Biochemist: The target is tRNA-splicing endonuclease from the TACK group, possibly one domain of it: MVDEKALQKYEAHLTGSRIVVWDEKQARQLYKEGFYGKPINVKKPKSAEDVTSPLELSLTEALYLLEKGVLKVLREDGREMPVEELKKLAEESYRLFNDLYLVYKDLRDRGYVVKPGMKFGADFAVYQYGPGIDHAPFIVHVVPSSAKLDPIEIVRAGRLSHTVKKKFVIATISGDKVNYFVFSWRRM

The starting minibinder is: SPRIINLEIIDKDGKIYRIRIDLDDPEEKRQKKIIFGLLLLMARGTEESLERLKKQGVTQDKKNNTTSLKLPGGELVSVKASNDNLEEVVSQ

A model of the two together, with the target as the first chain:
Amino acid sequence: MVDEKALQKYEAHLTGSRIVVWDEKQARQLYKEGFYGKPINVKKPKSAEDVTSPLELSLTEALYLLEKGVLKVLREDGREMPVEELKKLAEESYRLFNDLYLVYKDLRDRGYVVKPGMKFGADFAVYQYGPGIDHAPFIVHVVPSSAKLDPIEIVRAGRLSHTVKKKFVIATISGDKVNYFVFSWRRM
Amino acid sequence: SPRIINLEIIDKDGKIYRIRIDLDDPEEKRQKKIIFGLLLLMARGTEESLERLKKQGVTQDKKNNTTSLKLPGGELVSVKASNDNLEEVVSQ
């Protein structure tokens, strides 16, 4: 018998559609380990020490941490939420969740910090070390697996709201494999 | 030098994609068209269309999975397919 609880470090609660780590020590440690989540009522933490409130996890973050075996998620009735149930909830809550999650997981498994990219008009903002540490993230656009490489769908994947300064990335999915196309600009 | 770059990309099914890049367009619009054209060439372009486009400043380094376009005025735009060395490429 494998003791799965020896690997688990964090506990979150599902309330409605929100997943919250209520214990502030656990919240700080999660933020320190990978800039996971968003502190409730702390808008721009400069470091993990600024995490003095509960930490809200996205469904993507919670699923990733649950699959790694370091997080458990409790439902309102106190029962643990299995991976498959959390995945189904996420799929119901966000169109194309599975494609986005494949890319999220691949980037996190490579050691990157992965944050929402909405303010850049992208799917992810990706940091090598973290926000406030890196000068700037690189941005990632995900082409859905349902999309053929069609000009219209490629243009939609490149929904940039700002001039690309040096690099951006398009991620495509082939089966369960993620492929990256890195664009760079330089003066010769 | 010409201010208009016309990329004609023909895929293996014979579908033709024509991308007109006007170097006098706003930078964001020009960048999106160049990015779109290079991605499309890399994803769907036949070797025949690549060879023709070489006369227009397109180069391909197959060893490094890189396709580039050199613009009049000296700007180089590159796209690299990078599964195994993504960290190396993005850190440069």

Structural biologist: All the structures and binding effects here are computed, not measured.

Biochemist: The first step is V89N. Is that variant a stronger binder than the starting design?

Structural biologist: No, it's predicted to be weaker. In the binder's third helix, valine and asparagine both touch target V182, but a polar amide probably suits that nonpolar neighbour less well.

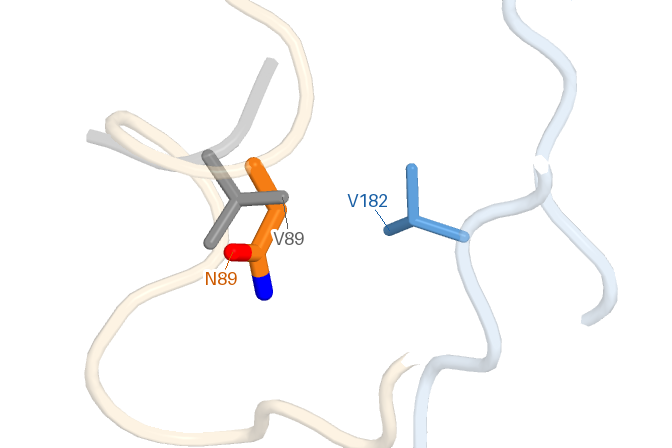
V89N beside target V182, with the old side chain gray, the new one orange and the target blue. Dashes in these pictures mark polar contacts in a single prediction; the text counts only contacts that most of the models share.

Biochemist: Is binding diminished in the N83Q variant?

Structural biologist: Yes, in the model. The binder's loop residue N83 hydrogen-bonds to target N179 and the Y180 backbone, and through its own backbone to R110. Glutamine trades these bonds for contact with target F181, and the binder shifts. The extra methylene may misplace the amide.

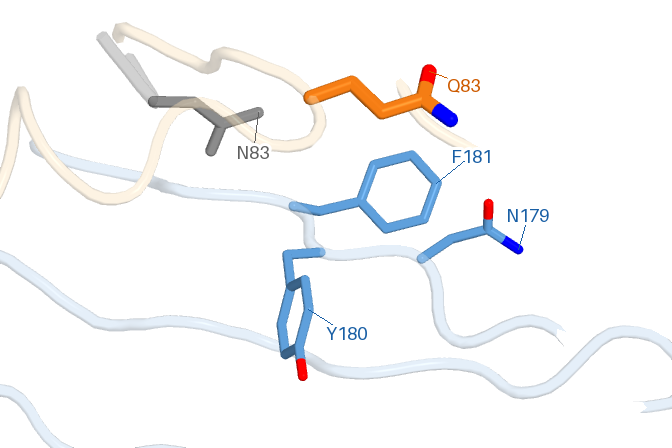
N83Q with target N179, Y180 and F181, the old binder overlaid on the new pose.

Biochemist: Would Q31D + R44K + L76I tighten or loosen the grip?

Structural biologist: Loosen it, by prediction. In the first helix, binder residue 31 exchanges target W185 and a hydrogen bond to the V164 backbone for a salt bridge with R187, while binder residue 44 newly reaches target P151. In the fifth strand, residue 76 switches its backbone bond from target R186 to M188. The binder moves, and I can't single out a mutation to blame.

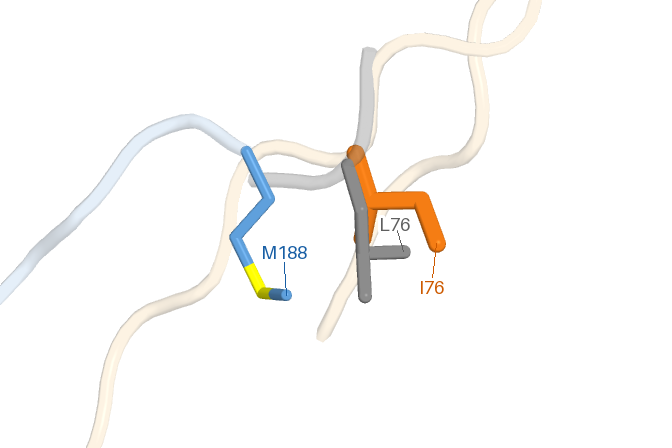
L76I from the triple mutant with target M188, the old binder overlaid on the new pose.

Biochemist: Is L76I alone something I'd regret ordering?

Structural biologist: Not really; predicted binding is about the same. Isoleucine loses side-chain contact with target R186 but keeps that backbone bond and still touches M188. So this mutation alone doesn't explain the previous loss. We stay with the starting design.

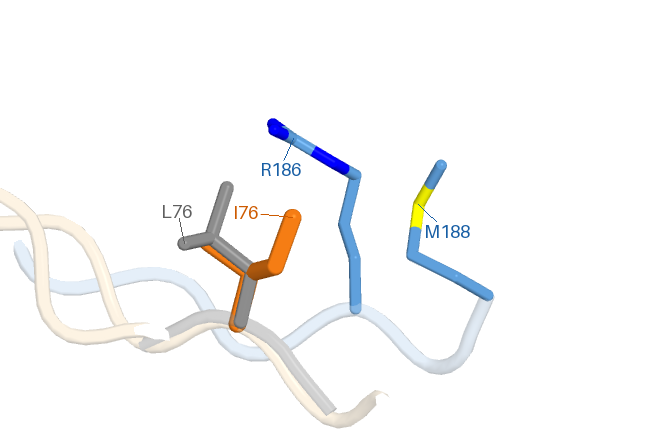
L76I with target R186 and M188.

Biochemist: Is the I35A variant a stronger binder?

Structural biologist: No, it's modelled as weaker. From the first helix, I35 nestles against target F168, F183 and W185. Alanine no longer reaches F168 and probably leaves this aromatic patch underfilled.

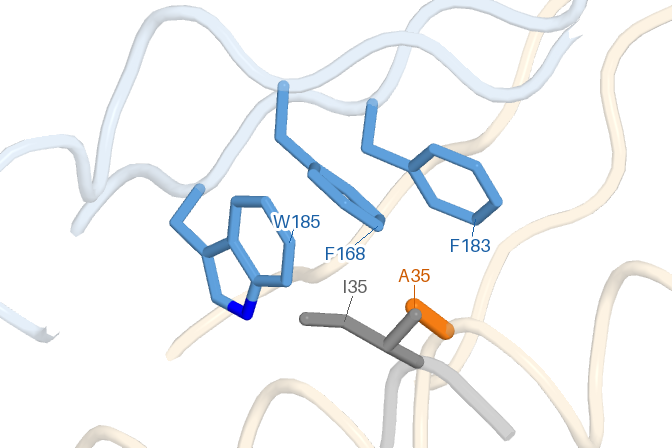
I35A with target F168, F183 and W185.

Biochemist: Does S82R diminish binding?

Structural biologist: Yes, predicted binding drops. This fifth-strand position keeps its backbone bond to target Y180, and arginine adds contact with V182. But the binder's neighbouring N83 loses its bond to target Y180, so the bulk may disturb the local fit.

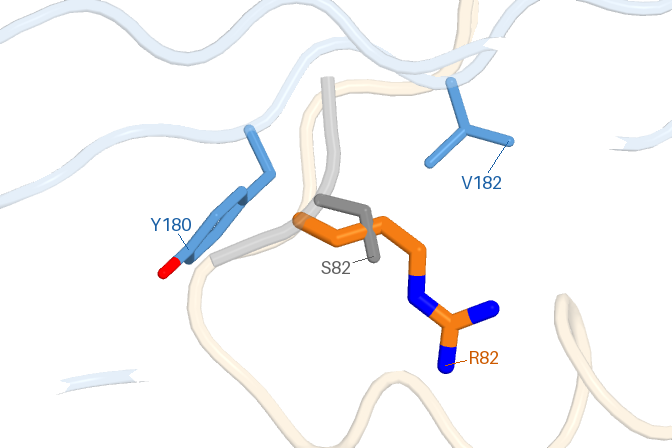
S82R with target Y180 and V182.

Biochemist: Would G74D tighten or loosen the grip?

Structural biologist: Tighten it, the model says, so it joins the best design so far. Either residue bonds the fifth strand's backbone to that of target M188, which leaves the gain unexplained locally. Among changes elsewhere, binder L38 now meets target F183, and binder L39 meets target P151.

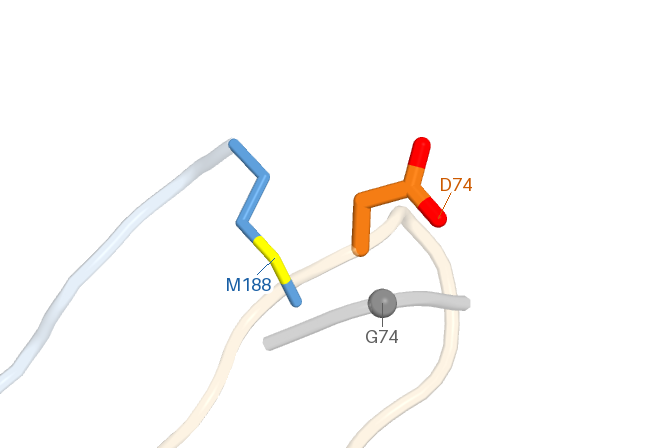
G74D with target M188.

Biochemist: Would I regret adding L38H?

Structural biologist: Probably; predicted binding gets far worse. Histidine still touches target F183 from the first helix, but I suspect its polar ring is a poor substitute for leucine against that hydrophobic surface.

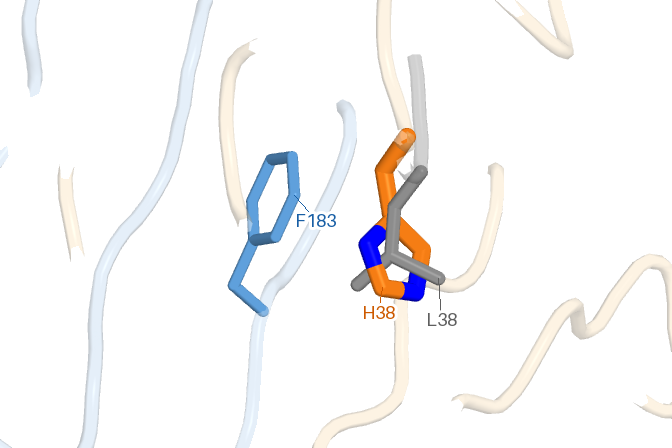
L38H with target F183.

Biochemist: Is the E88D variant stronger than the best design so far?

Structural biologist: No, it's computed to be roughly equivalent, and isn't kept. Neither acid makes lasting contact with the target from this third-helix position, so side-chain length seems to matter little.

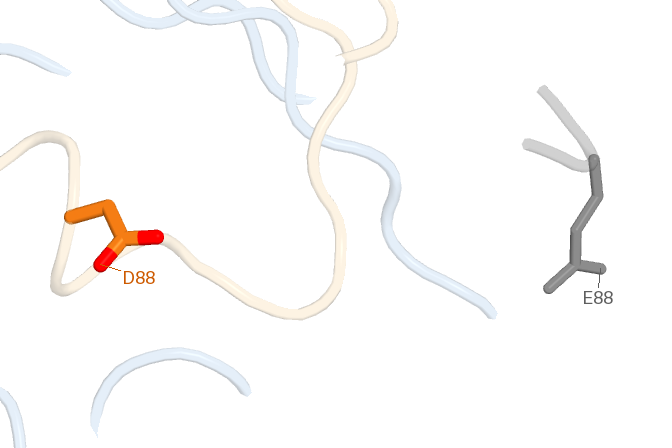
E88D, the old binder overlaid on the new pose, with no target residue near enough to draw.

Biochemist: Is binding diminished with V79T?

Structural biologist: Yes, according to the prediction. In the fifth strand, V79 rests against target F181 and F183. Threonine gains a hydrogen bond to the target's V182 backbone but loses F181. The shapes are similar, suggesting that this spot prefers a methyl to a hydroxyl.

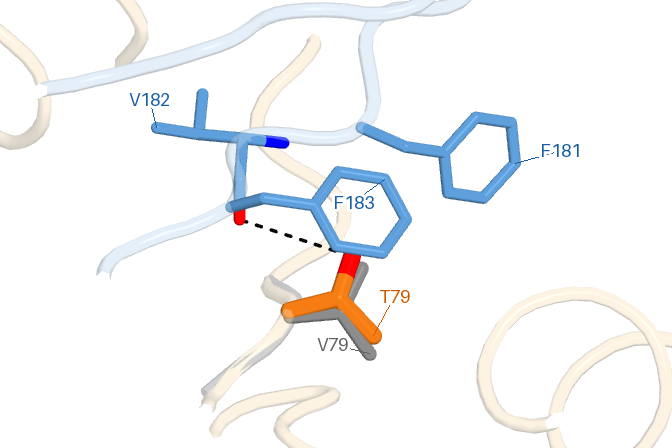
V79T with target F181, V182 and F183.

Biochemist: Would L86N tighten or loosen the hold?

Structural biologist: Likely neither, going by the model, so leucine stays. Asparagine gives up this third-helix position's contact with target Y180, while binder D84, E87 and V89 pick up contacts with target R110, which may compensate.

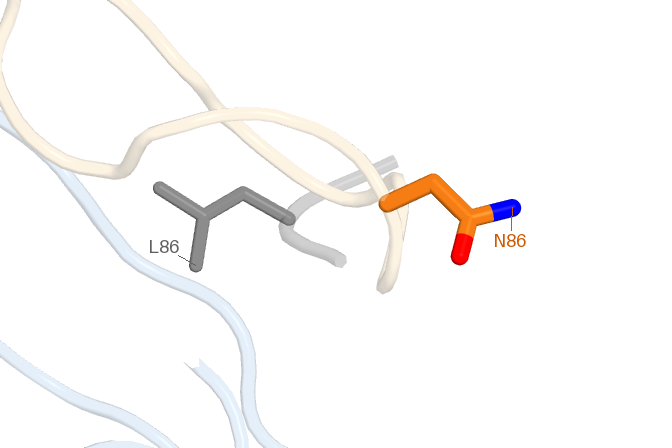
L86N, the old binder overlaid on the new pose, with no target residue near enough to draw.

Biochemist: Is S82A an order I'd regret?

Structural biologist: No, it improves predicted binding and is carried forward with G74D. The backbone bond to target Y180 persists, and no new contact explains the gain. Given the arginine result, a small nonpolar side chain may simply fit best.

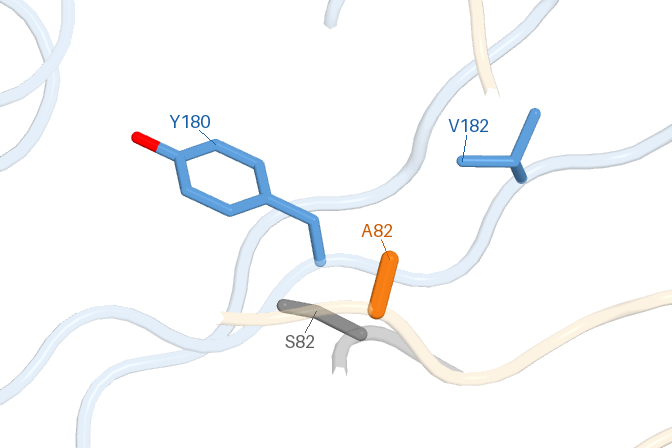
S82A with target Y180 and V182.

Biochemist: Does Q31D, without its earlier partners, make a stronger binder?

Structural biologist: No, a comparable one in the prediction, so glutamine remains. Aspartate keeps contact with target W185 but loses the hydrogen bond to the V164 backbone, which therefore looks dispensable here.

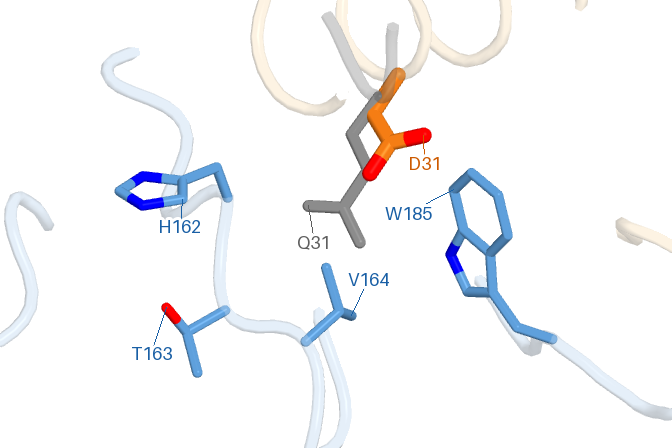
Q31D with target H162, T163, V164 and W185.

Biochemist: Is binding diminished in the F36E + K80T + E87H variant?

Structural biologist: No, it's predicted to be enhanced, and all three are kept. In the first helix, E36 retains phenylalanine's contact with target I152 and adds V155. In the fifth strand, T80 preserves the backbone bond to target V182. In the third helix, E87 only grazes target Y112 and Q128, whereas H87 lies against Q128, hydrogen-bonds to it, and bonds to Y112 through its own backbone. Those contacts may help, but this step can't separate the mutations' contributions.

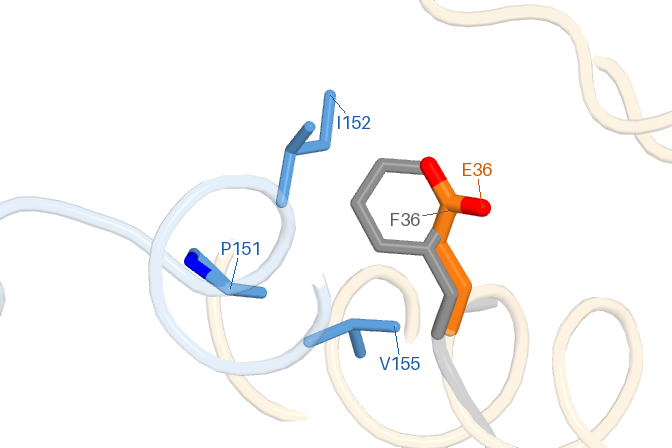
F36E with target P151, I152 and V155.

Biochemist: Would A82N tighten or loosen the grip?

Structural biologist: It's expected to loosen it, so alanine stays. The backbone bond to target Y180 survives, though farther away binder Q31 loses target V164, and binder L86 swaps target R110 for Y112 and F138. The cause is unclear, but the result again fits a preference for a small residue at 82.

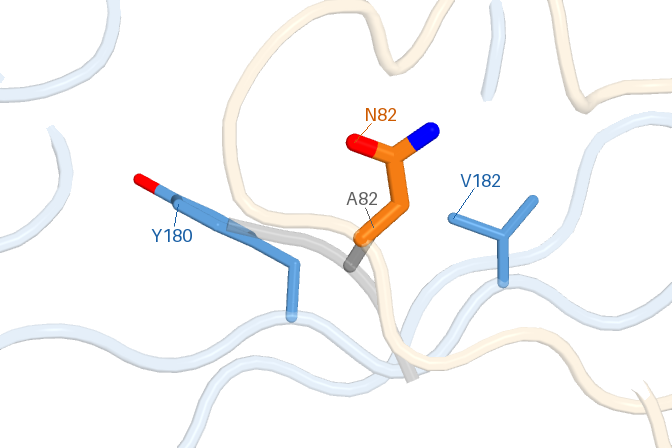
A82N with target Y180 and V182.

Biochemist: Which design comes out best overall?

Structural biologist: The one carrying F36E + G74D + K80T + S82A + E87H. It has a confidently modelled interface and is predicted to bind far better than the start: SPRIINLEIIDKDGKIYRIRIDLDDPEEKRQKKIIEGLLLLMARGTEESLERLKKQGVTQDKKNNTTSLKLPGDELVSVTAANDNLHEVVSQ

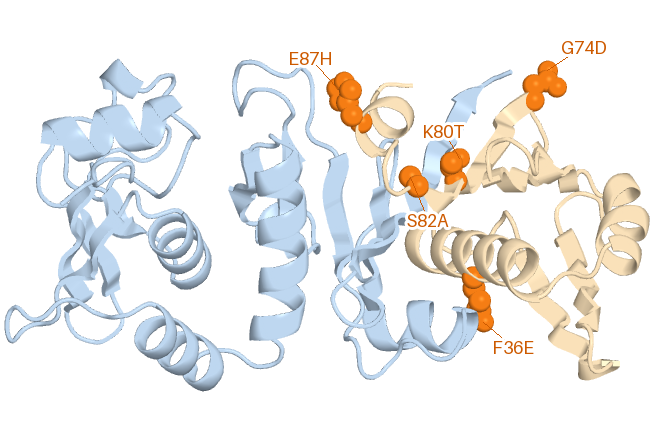
The final complex, with the target pale blue, the binder pale orange and the side chains that differ from the start as orange spheres.

Biochemist: So what does this target want from a binder?

Structural biologist: The predictions favor a strand that pairs with the target's Y180 to M188 stretch through the backbones of binder residues 74, 76, 78, 80 and 82, with aspartate preferred over glycine at 74 and alanine preferred at 82. They also favor hydrophobic cover for target F168, F181 and F183, supplied by binder I35, L38 and V79, alongside the untested L39 and M42. Binder V89 is best left nonpolar against target V182, and binder N83 is best left as the shorter amide. The binder's E36, T80 and H87 are supported only as a set.

They disfavor polar replacements at binder positions 38, 79 and 89, above all histidine at 38, as well as trimming 35 to alanine or enlarging 82 or 83. In these models, a new hydrogen bond or salt bridge is no guarantee of a gain when hydrophobic contact is lost along with it.